User: What surface does this nanobody cover on its target, a MarR family transcriptional regulator from Senegalimassilia?

Target sequence: MRKIHESDISLTPTQERLLGYIAAQTTISGAAQATKKELSQLMGCSVKTIDRAITRMSREGLIKVEPCHSENGGQLSNAYSVVNS

Starting nanobody: DVQLVESGGGVVQPGGSLRLSCVASGYTSSIFLIGWYRQAPGKEREKVAHIINGVNIGYADSAKGRFTISRDESKNTVYLQMNSLRPEDTAAYYCRALSHLPFGAYWGQGTLVTVSS

Modelled complex:
């Protein structure tokens, strides 16, 4: 009802954990390659929550999202990464 | 395993400036987010500014245009430059860091900022 927060909204604890996971995988492997279902299971939340988090973090420039084609081509997995300086 | 120490707080007149410092030590290589928070008397702690991965900077609406967060990589130090200070900026200011694998959140002890005539 009135939980709308604009450009200045802090990340939620779940969003912080997801960003941390992506940052770790970026360091280890260059990116976190996963489907949204896999991320949902890792974070313990709904796929819709993951989708909103990814959309927000990508829009705000916190992560890059690149589609990945697995063995089957056209798979819905993505590679998520953070930019390290 | 990460220690954060803030400094630079003090008493300043409205319209004045202060520069806060947060020095990180310990296992700092896994830190992906450092930010500043504040807590005024009787209020909940709120985010002021953050740096993510050294490059992504964000500010709360109350800080935009007046506060600048920056990093000195050579000293593992993050700064908060606070300009045009107002009485409502009076609070304890805390540095917070997030690390990955394992995920951890760390807080400093805080440094007090008082803005009064």
């Amino acid at each position: 009802m009135r939980k709308i927060h604009e450009s200045d909204i802090s990340l939620t604890p779940t969003q912080e954990r997801l960003l941390g996971y992506i940052a770790a995988q970026t360091t280890i492997s260059g990116a976190a390659q996963a489907t949204k279902k896999e991320l949902s299971q890792l974070m313990g939340c709904s796929v819709k929550t993951i989708d909103r988090a990814i959309t927000r973090m990508s829009r705000e420039g916190l992560i890059k999202v690149e589609p990945c084609h697995s063995e089957n081509g056209g798979q819905l997995s993505n590679a998520y990464s953070v930019v390290n300086s | 395993d990460v220690q954060l120490v803030e400094s630079g707080g003090g008493v300043v007149q409205p319209g004045g400036s202060l520069r806060l410092s947060c020095v990180a030590s310990g296992y700092t290589s896994s830190i992906f987010l450092i930010g500043w928070y504040r807590q005024a008397p009787g209020k909940e702690r709120e985010k002021v500014a953050h740096i993510i991965n050294g490059v992504n900077i964000g500010y709360a609406d109350s800080a935009k245009g007046r506060f600048t967060i920056s990093r000195d990589e050579s000293k593992n130090t993050v700064y908060l430059q606070m300009n045009s200070l107002r009485p409502e900026d009076t609070a304890a200011y805390y540095c917070r860091a997030l690390s990955h694998l394992p995920f951890g959140a760390y807080w400093g002890q805080g440094t007090l900022v008082t803005v009064s005539s």

Reply: It covers a helical face of the target that includes Glu16, Arg17, Leu19, Gly20, Ala23 and Ala24, along with nearby Leu62 in a loop and Val82 in a strand. The binder's CDR1 and CDR3 loops lie against the helix, while CDR2 reaches across to Leu62 and Val82. Numbering is sequential along each chain and follows no antibody scheme.

Every structure and outcome here is computed rather than measured, with each swap judged by how a model scores the predicted interface. Each candidate is built from, and compared with, the best design so far, called the reference.

User: What does L98H do in CDR3?

Reply: It comes out far behind in the prediction. The binder's Leu98 rests against target Glu16, whereas with histidine the model cannot place the binder reliably. A rigid, polar ring may fit poorly where a branched hydrocarbon lies along the glutamate side chain.

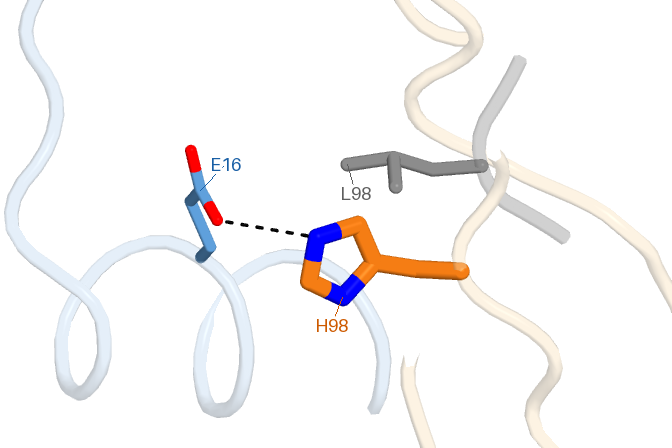
L98H beside target Glu16, with the old side chain in gray, the new one in orange and target residues in blue. In every panel, a dashed line is a polar contact in that particular model; the text follows the consensus of the predictions, so the two can differ.

User: And N56D, in CDR2?

Reply: This candidate is far inferior by the score. The binder's Asn56 hydrogen bonds to the backbone of target Glu60 and leans on Leu62, but aspartate yields no dependable complex. Though similar in shape, it cannot donate a hydrogen bond, and it brings a negative charge near a glutamate, which is plausibly the trouble.

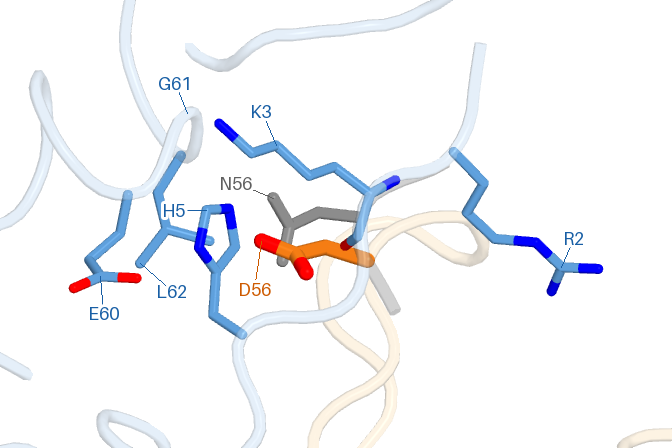
N56D with target Glu60, Gly61 and Leu62 among the residues drawn.

User: How does I57T fare?

Reply: It comes out ahead in the prediction and becomes the reference. Neither isoleucine nor threonine at this CDR2 position touches the target consistently. The binder shifts, however, and its Asn56 moves its hydrogen bond from the backbone of target Glu60 to that of Gly61. The benefit seems indirect, perhaps from how the loop settles with a smaller, more polar residue.

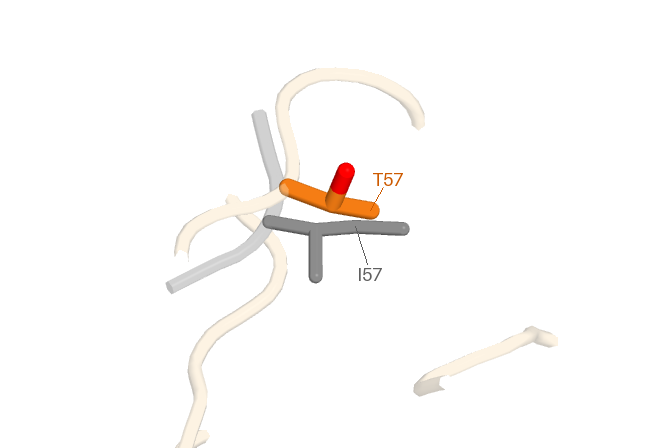
I57T, with no target residue near enough to be drawn.

User: What about N56T?

Reply: N56T is superior by the score, so it joins I57T in the reference. The asparagine's hydrogen bond to the target's Gly61 backbone disappears, and threonine only grazes Gly61, Leu62 and Val83. The binder's Val55 gains contact with target Val83, while its His50 and Asn53 lose target Ile9 and Val82 respectively.

That exchange does not clearly explain the gain. It does show that the hydrogen bond is dispensable here, making charge the likelier problem with aspartate.

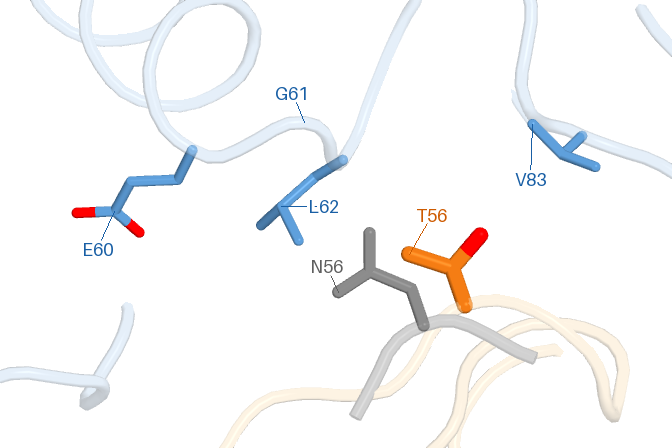
N56T near target Glu60, Gly61, Leu62 and Val83.

User: What happens with L98H on this reference?

Reply: Once again it falls far behind in the prediction. Leucine's contact with target Glu16 gives way to a complex the model cannot settle on. The same result in both backgrounds suggests a local cause, independent of these CDR2 swaps.

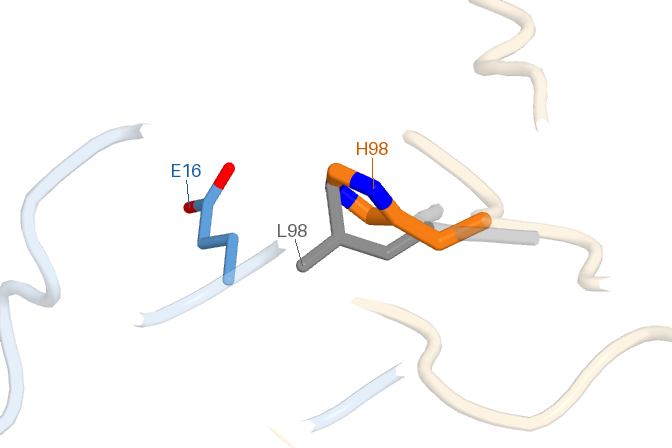
L98H next to target Glu16.

User: Where does Y59V land?

Reply: Behind the reference in the prediction. Tyrosine and valine at this CDR2 position both just brush target Ile9, but the binder moves. Its framework Lys47 gains a hydrogen bond to the Ile9 backbone, and its His50 meets the same residue. Meanwhile, binder Val55 leaves target Val83, and binder Asp61 is no longer near the like charge of target Asp8. Several of these changes look helpful, so the contacts leave the decline unexplained.

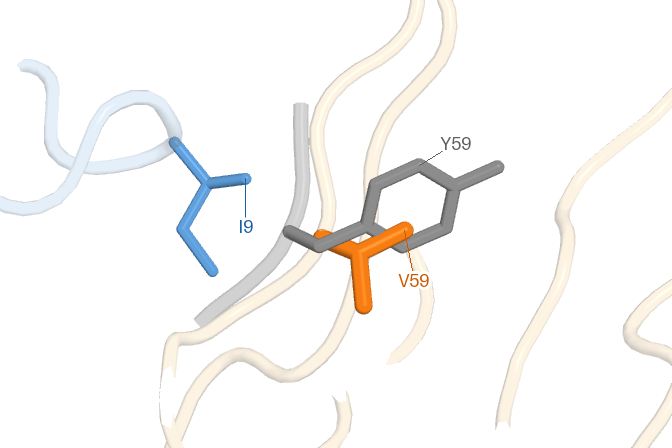
Y59V near target Ile9, with the old binder laid onto the new pose.

User: How about F103Y in CDR3?

Reply: By the score, it is inferior. Both rings lie against target Glu16 and Arg17. Elsewhere, binder Asn53 regains target Val82, and binder Val55 trades target Val83 for Asn84. The added hydroxyl finds no steady hydrogen bond to the target, so it may bring a cost in fit or hydration with nothing in return.

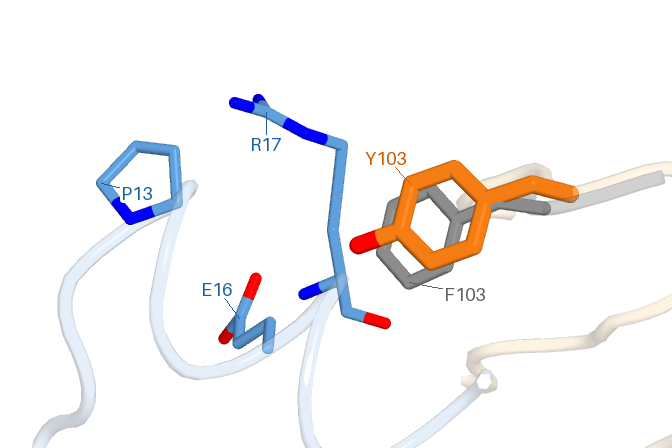
F103Y with target Pro13, Glu16 and Arg17.

User: Does I52V change anything?

Reply: It comes out level in the prediction, and the reference keeps isoleucine. The binder's Ile52, in CDR2, sits against target Leu62, while valine, a carbon shorter, only skims Leu19 and Leu62. This hydrophobic patch apparently tolerates a slightly looser fit.

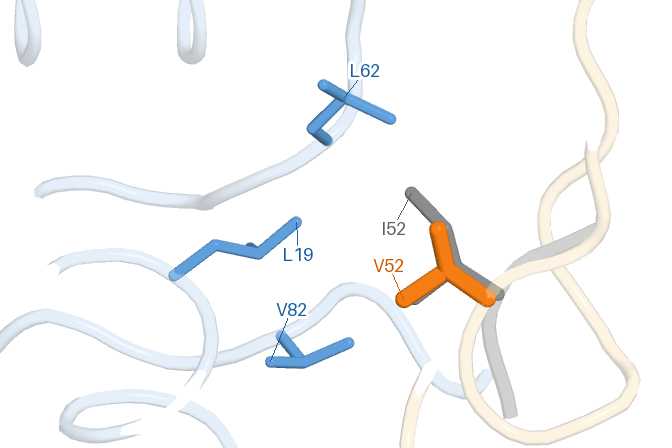
I52V among target Leu19, Leu62 and Val82.

User: What is the result for R96G?

Reply: The candidate is far inferior by the score. The binder's Arg96, in CDR3, forms a salt bridge with target Glu16, and with glycine no trustworthy binding position emerges. Losing that charge pairing is the likely cause, although glycine could also loosen the base of the loop.

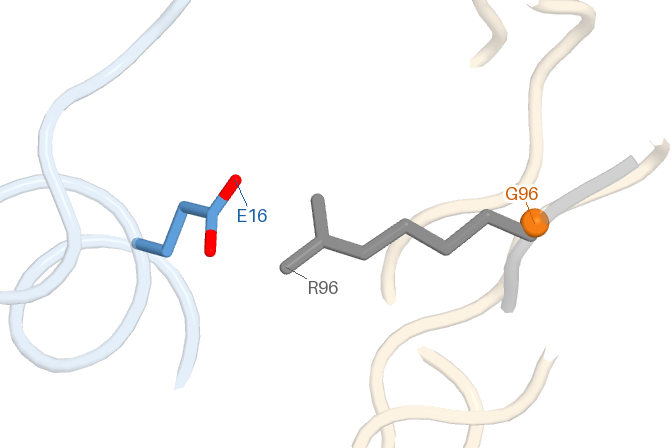
R96G near target Glu16, with the variant laid onto the earlier design's pose.

User: And Y59W?

Reply: The prediction puts it far behind. Where tyrosine brushes target Ile9, tryptophan brushes Glu6 and Ile9, and the binder shifts. Its Asn53 picks up target Val82, its Val55 loses target Val83, and its Asp61 moves away from target Asp8. The larger ring may displace the binder without finding a snug site, though these contacts hardly account for so large a drop.

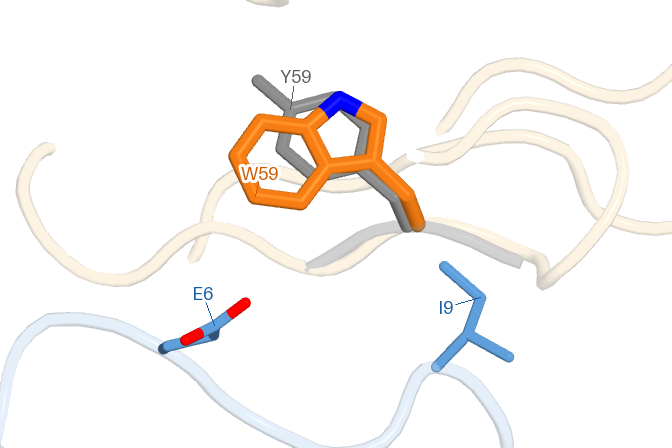
Y59W near target Glu6 and Ile9, with the old binder laid onto the new pose.

User: What do F32S/Y59F/F103L do together?

Reply: They come out far behind in the prediction. In the reference, the binder's Phe32 in CDR1 covers target Leu19, Gly20 and Ala23, its Tyr59 grazes Ile9, and its Phe103 lies on Glu16 and Arg17. The candidate has no reliable docked arrangement. Removing aromatic rings from the helix face could be costly, but no individual swap can be blamed.

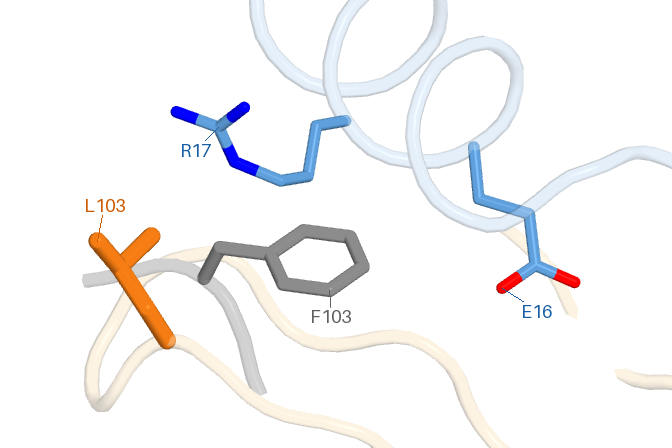
F103L beside target Glu16 and Arg17, with the variant laid onto the earlier design's pose.

User: How does F32L do by itself?

Reply: It is far inferior by the score. Phenylalanine's seat on target Leu19, Gly20 and Ala23 is replaced by an uncertain placement of the whole binder. Glycine and alanine leave a shallow spot on a helix that a broad, flat ring can cover. Leucine is hydrophobic too, so the result suggests that shape and size matter here.

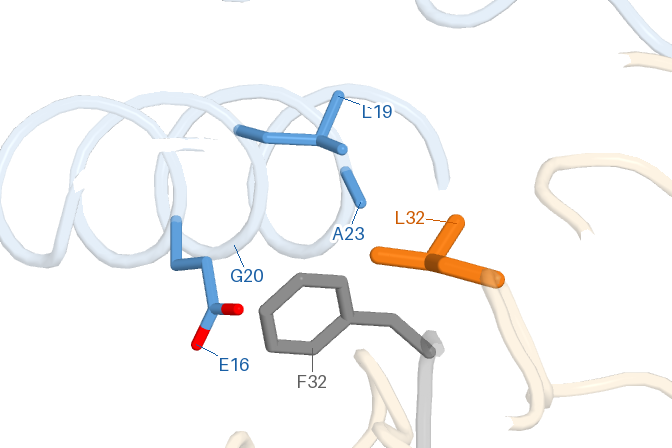
F32L with target Glu16, Leu19, Gly20 and Ala23.

User: What about L101V in CDR3?

Reply: The score is essentially unchanged, so leucine stays. The binder's Leu101 touches target Ala24, and valine makes no lasting contact. That packing appears to contribute little.

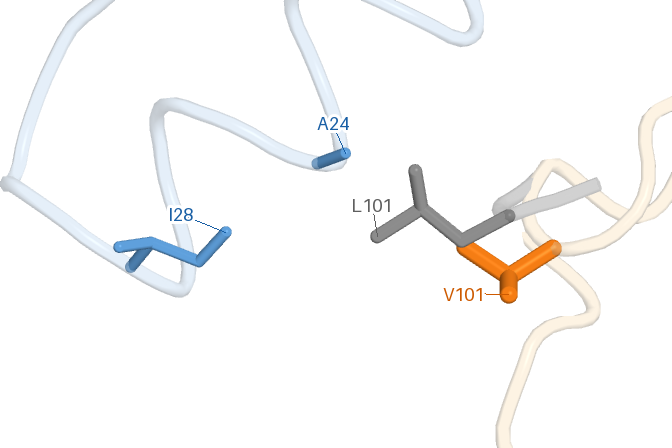
L101V near target Ala24 and Ile28.

User: How does Y59S compare?

Reply: It trails far behind in the prediction. Tyrosine has only a glancing contact with target Ile9, yet serine leaves the model unsure where the binder sits. With valine and tryptophan also behind, this position may help shape the binder's own surface, in a way that target contacts do not reveal.

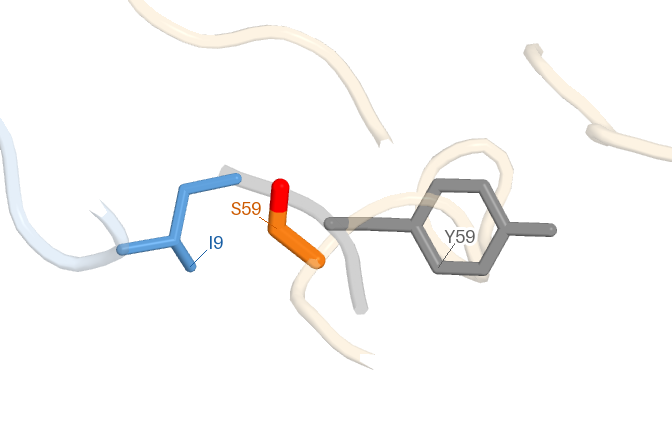
Y59S near target Ile9, with the variant laid onto the earlier design's pose.

User: And its neighbor, with G58L?

Reply: That is far inferior by the score. The binder's Gly58 lies just within reach of target Ile9, and leucine gives no credible complex. There may be no room for a bulky side chain, or CDR2 may need glycine's backbone freedom.

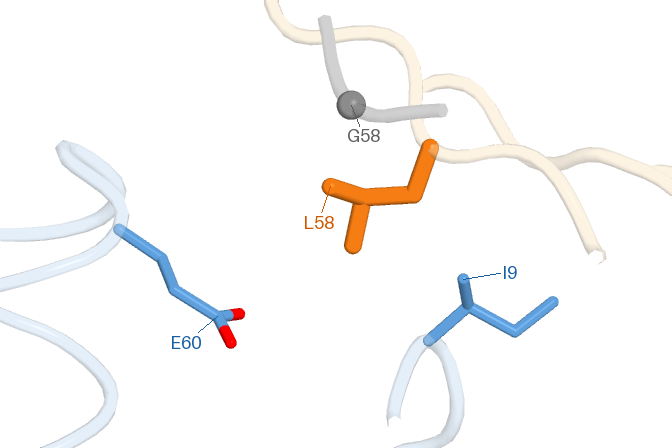
G58L with target Ile9 and Glu60.

User: What comes of G54N/T56N/Y59V?

Reply: This combination comes out ahead in the prediction, and all its swaps enter the reference. Binder position 54 has no consistent target contact as glycine or asparagine, and position 59 still only brushes target Ile9. At position 56, threonine's light touch gives way to an asparagine that hydrogen bonds to the backbones of target Gly61 and Val83 and nestles against Leu62 and Ser85.

Elsewhere, binder Lys47 hydrogen bonds to the backbone of target Ile9, binder Asn53 does so with target Ala23, and binder Ile52 reaches target Val82. The binder's Val55 stops packing against target Val83 and Ser85.

Y59V alone is behind, and asparagine at 56 earlier loses to threonine, so the swaps appear to depend on their context. G54N might reshape the loop, but it is never tested alone, and the credit belongs to the set.

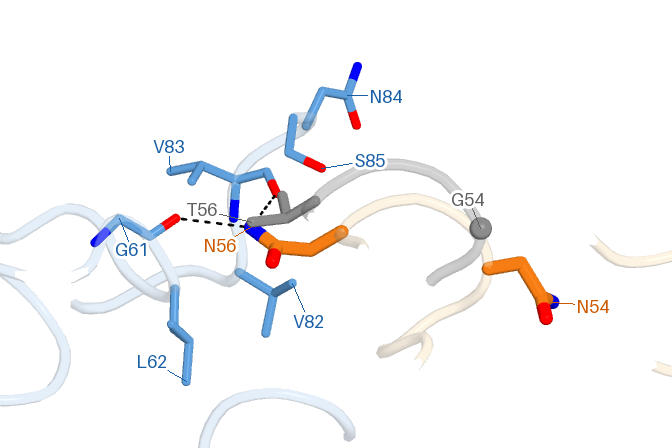
T56N and G54N with target Gly61, Leu62 and Val82 through Ser85.

User: What does V55S do?

Reply: It is inferior by the score, so valine stays. The binder's Val55 rests on target Asn84 and hydrogen bonds through its backbone to Ser85, whereas serine merely skims Val83, Asn84 and Ser85. The new contacts of binder Lys47, Ile52 and Asn53 also vanish, though binder His50 meets target Ile9. Valine's branched side chain favors an extended backbone, which may hold CDR2 against the target's tail.

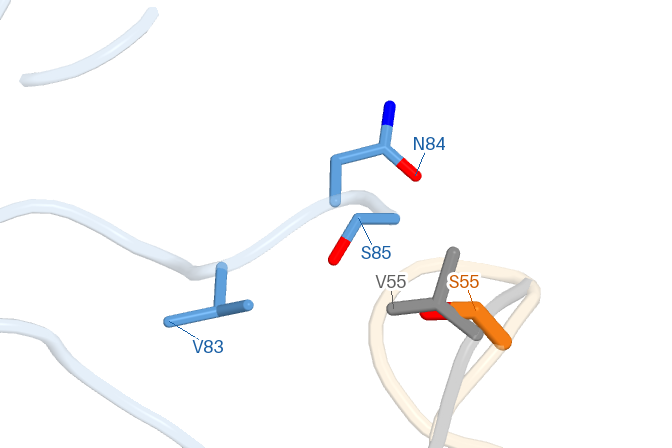
V55S near target Val83, Asn84 and Ser85, with the old binder laid onto the new pose.

User: Which design is best overall?

Reply: The one carrying G54N/I57T/Y59V relative to the start, with position 56 back to asparagine. It comes out far ahead of the starting nanobody in the prediction, with a confidently modelled interface, though whether it really binds is unknown.

Final sequence: DVQLVESGGGVVQPGGSLRLSCVASGYTSSIFLIGWYRQAPGKEREKVAHIINNVNTGVADSAKGRFTISRDESKNTVYLQMNSLRPEDTAAYYCRALSHLPFGAYWGQGTLVTVSS

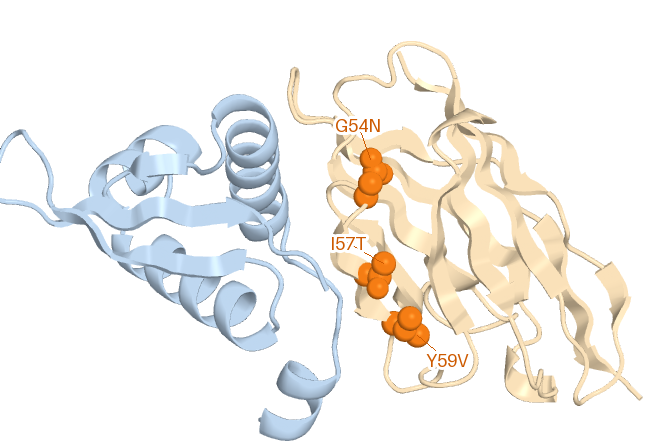
The whole final complex, with the target in pale blue, the binder in pale orange and side chains that differ from the start as orange spheres.

User: So what does this target want from a binder?

Reply: On the target's helix, the predictions favor the binder's Phe32 over Leu19, Gly20 and Ala23, a positive Arg96 paired with Glu16, a nonpolar Leu98 alongside it, and Phe103, without a hydroxyl, against Glu16 and Arg17.

They also favor a CDR2 that fits the target's Gly61 and Leu62 loop and its tail. In the best design, binder Val55 and Thr57 make backbone hydrogen bonds to target Ser85, while a neutral Asn56 bonds to the backbones of target Gly61 and Val83. Binder positions 52 and 101 tolerate the smaller valine.

In the binder, the predictions argue against leucine at 32 or 58, serine at 55, aspartate at 56, glycine at 96 and histidine at 98. At 59 they disfavor serine and tryptophan, and favor valine only in company with G54N/T56N.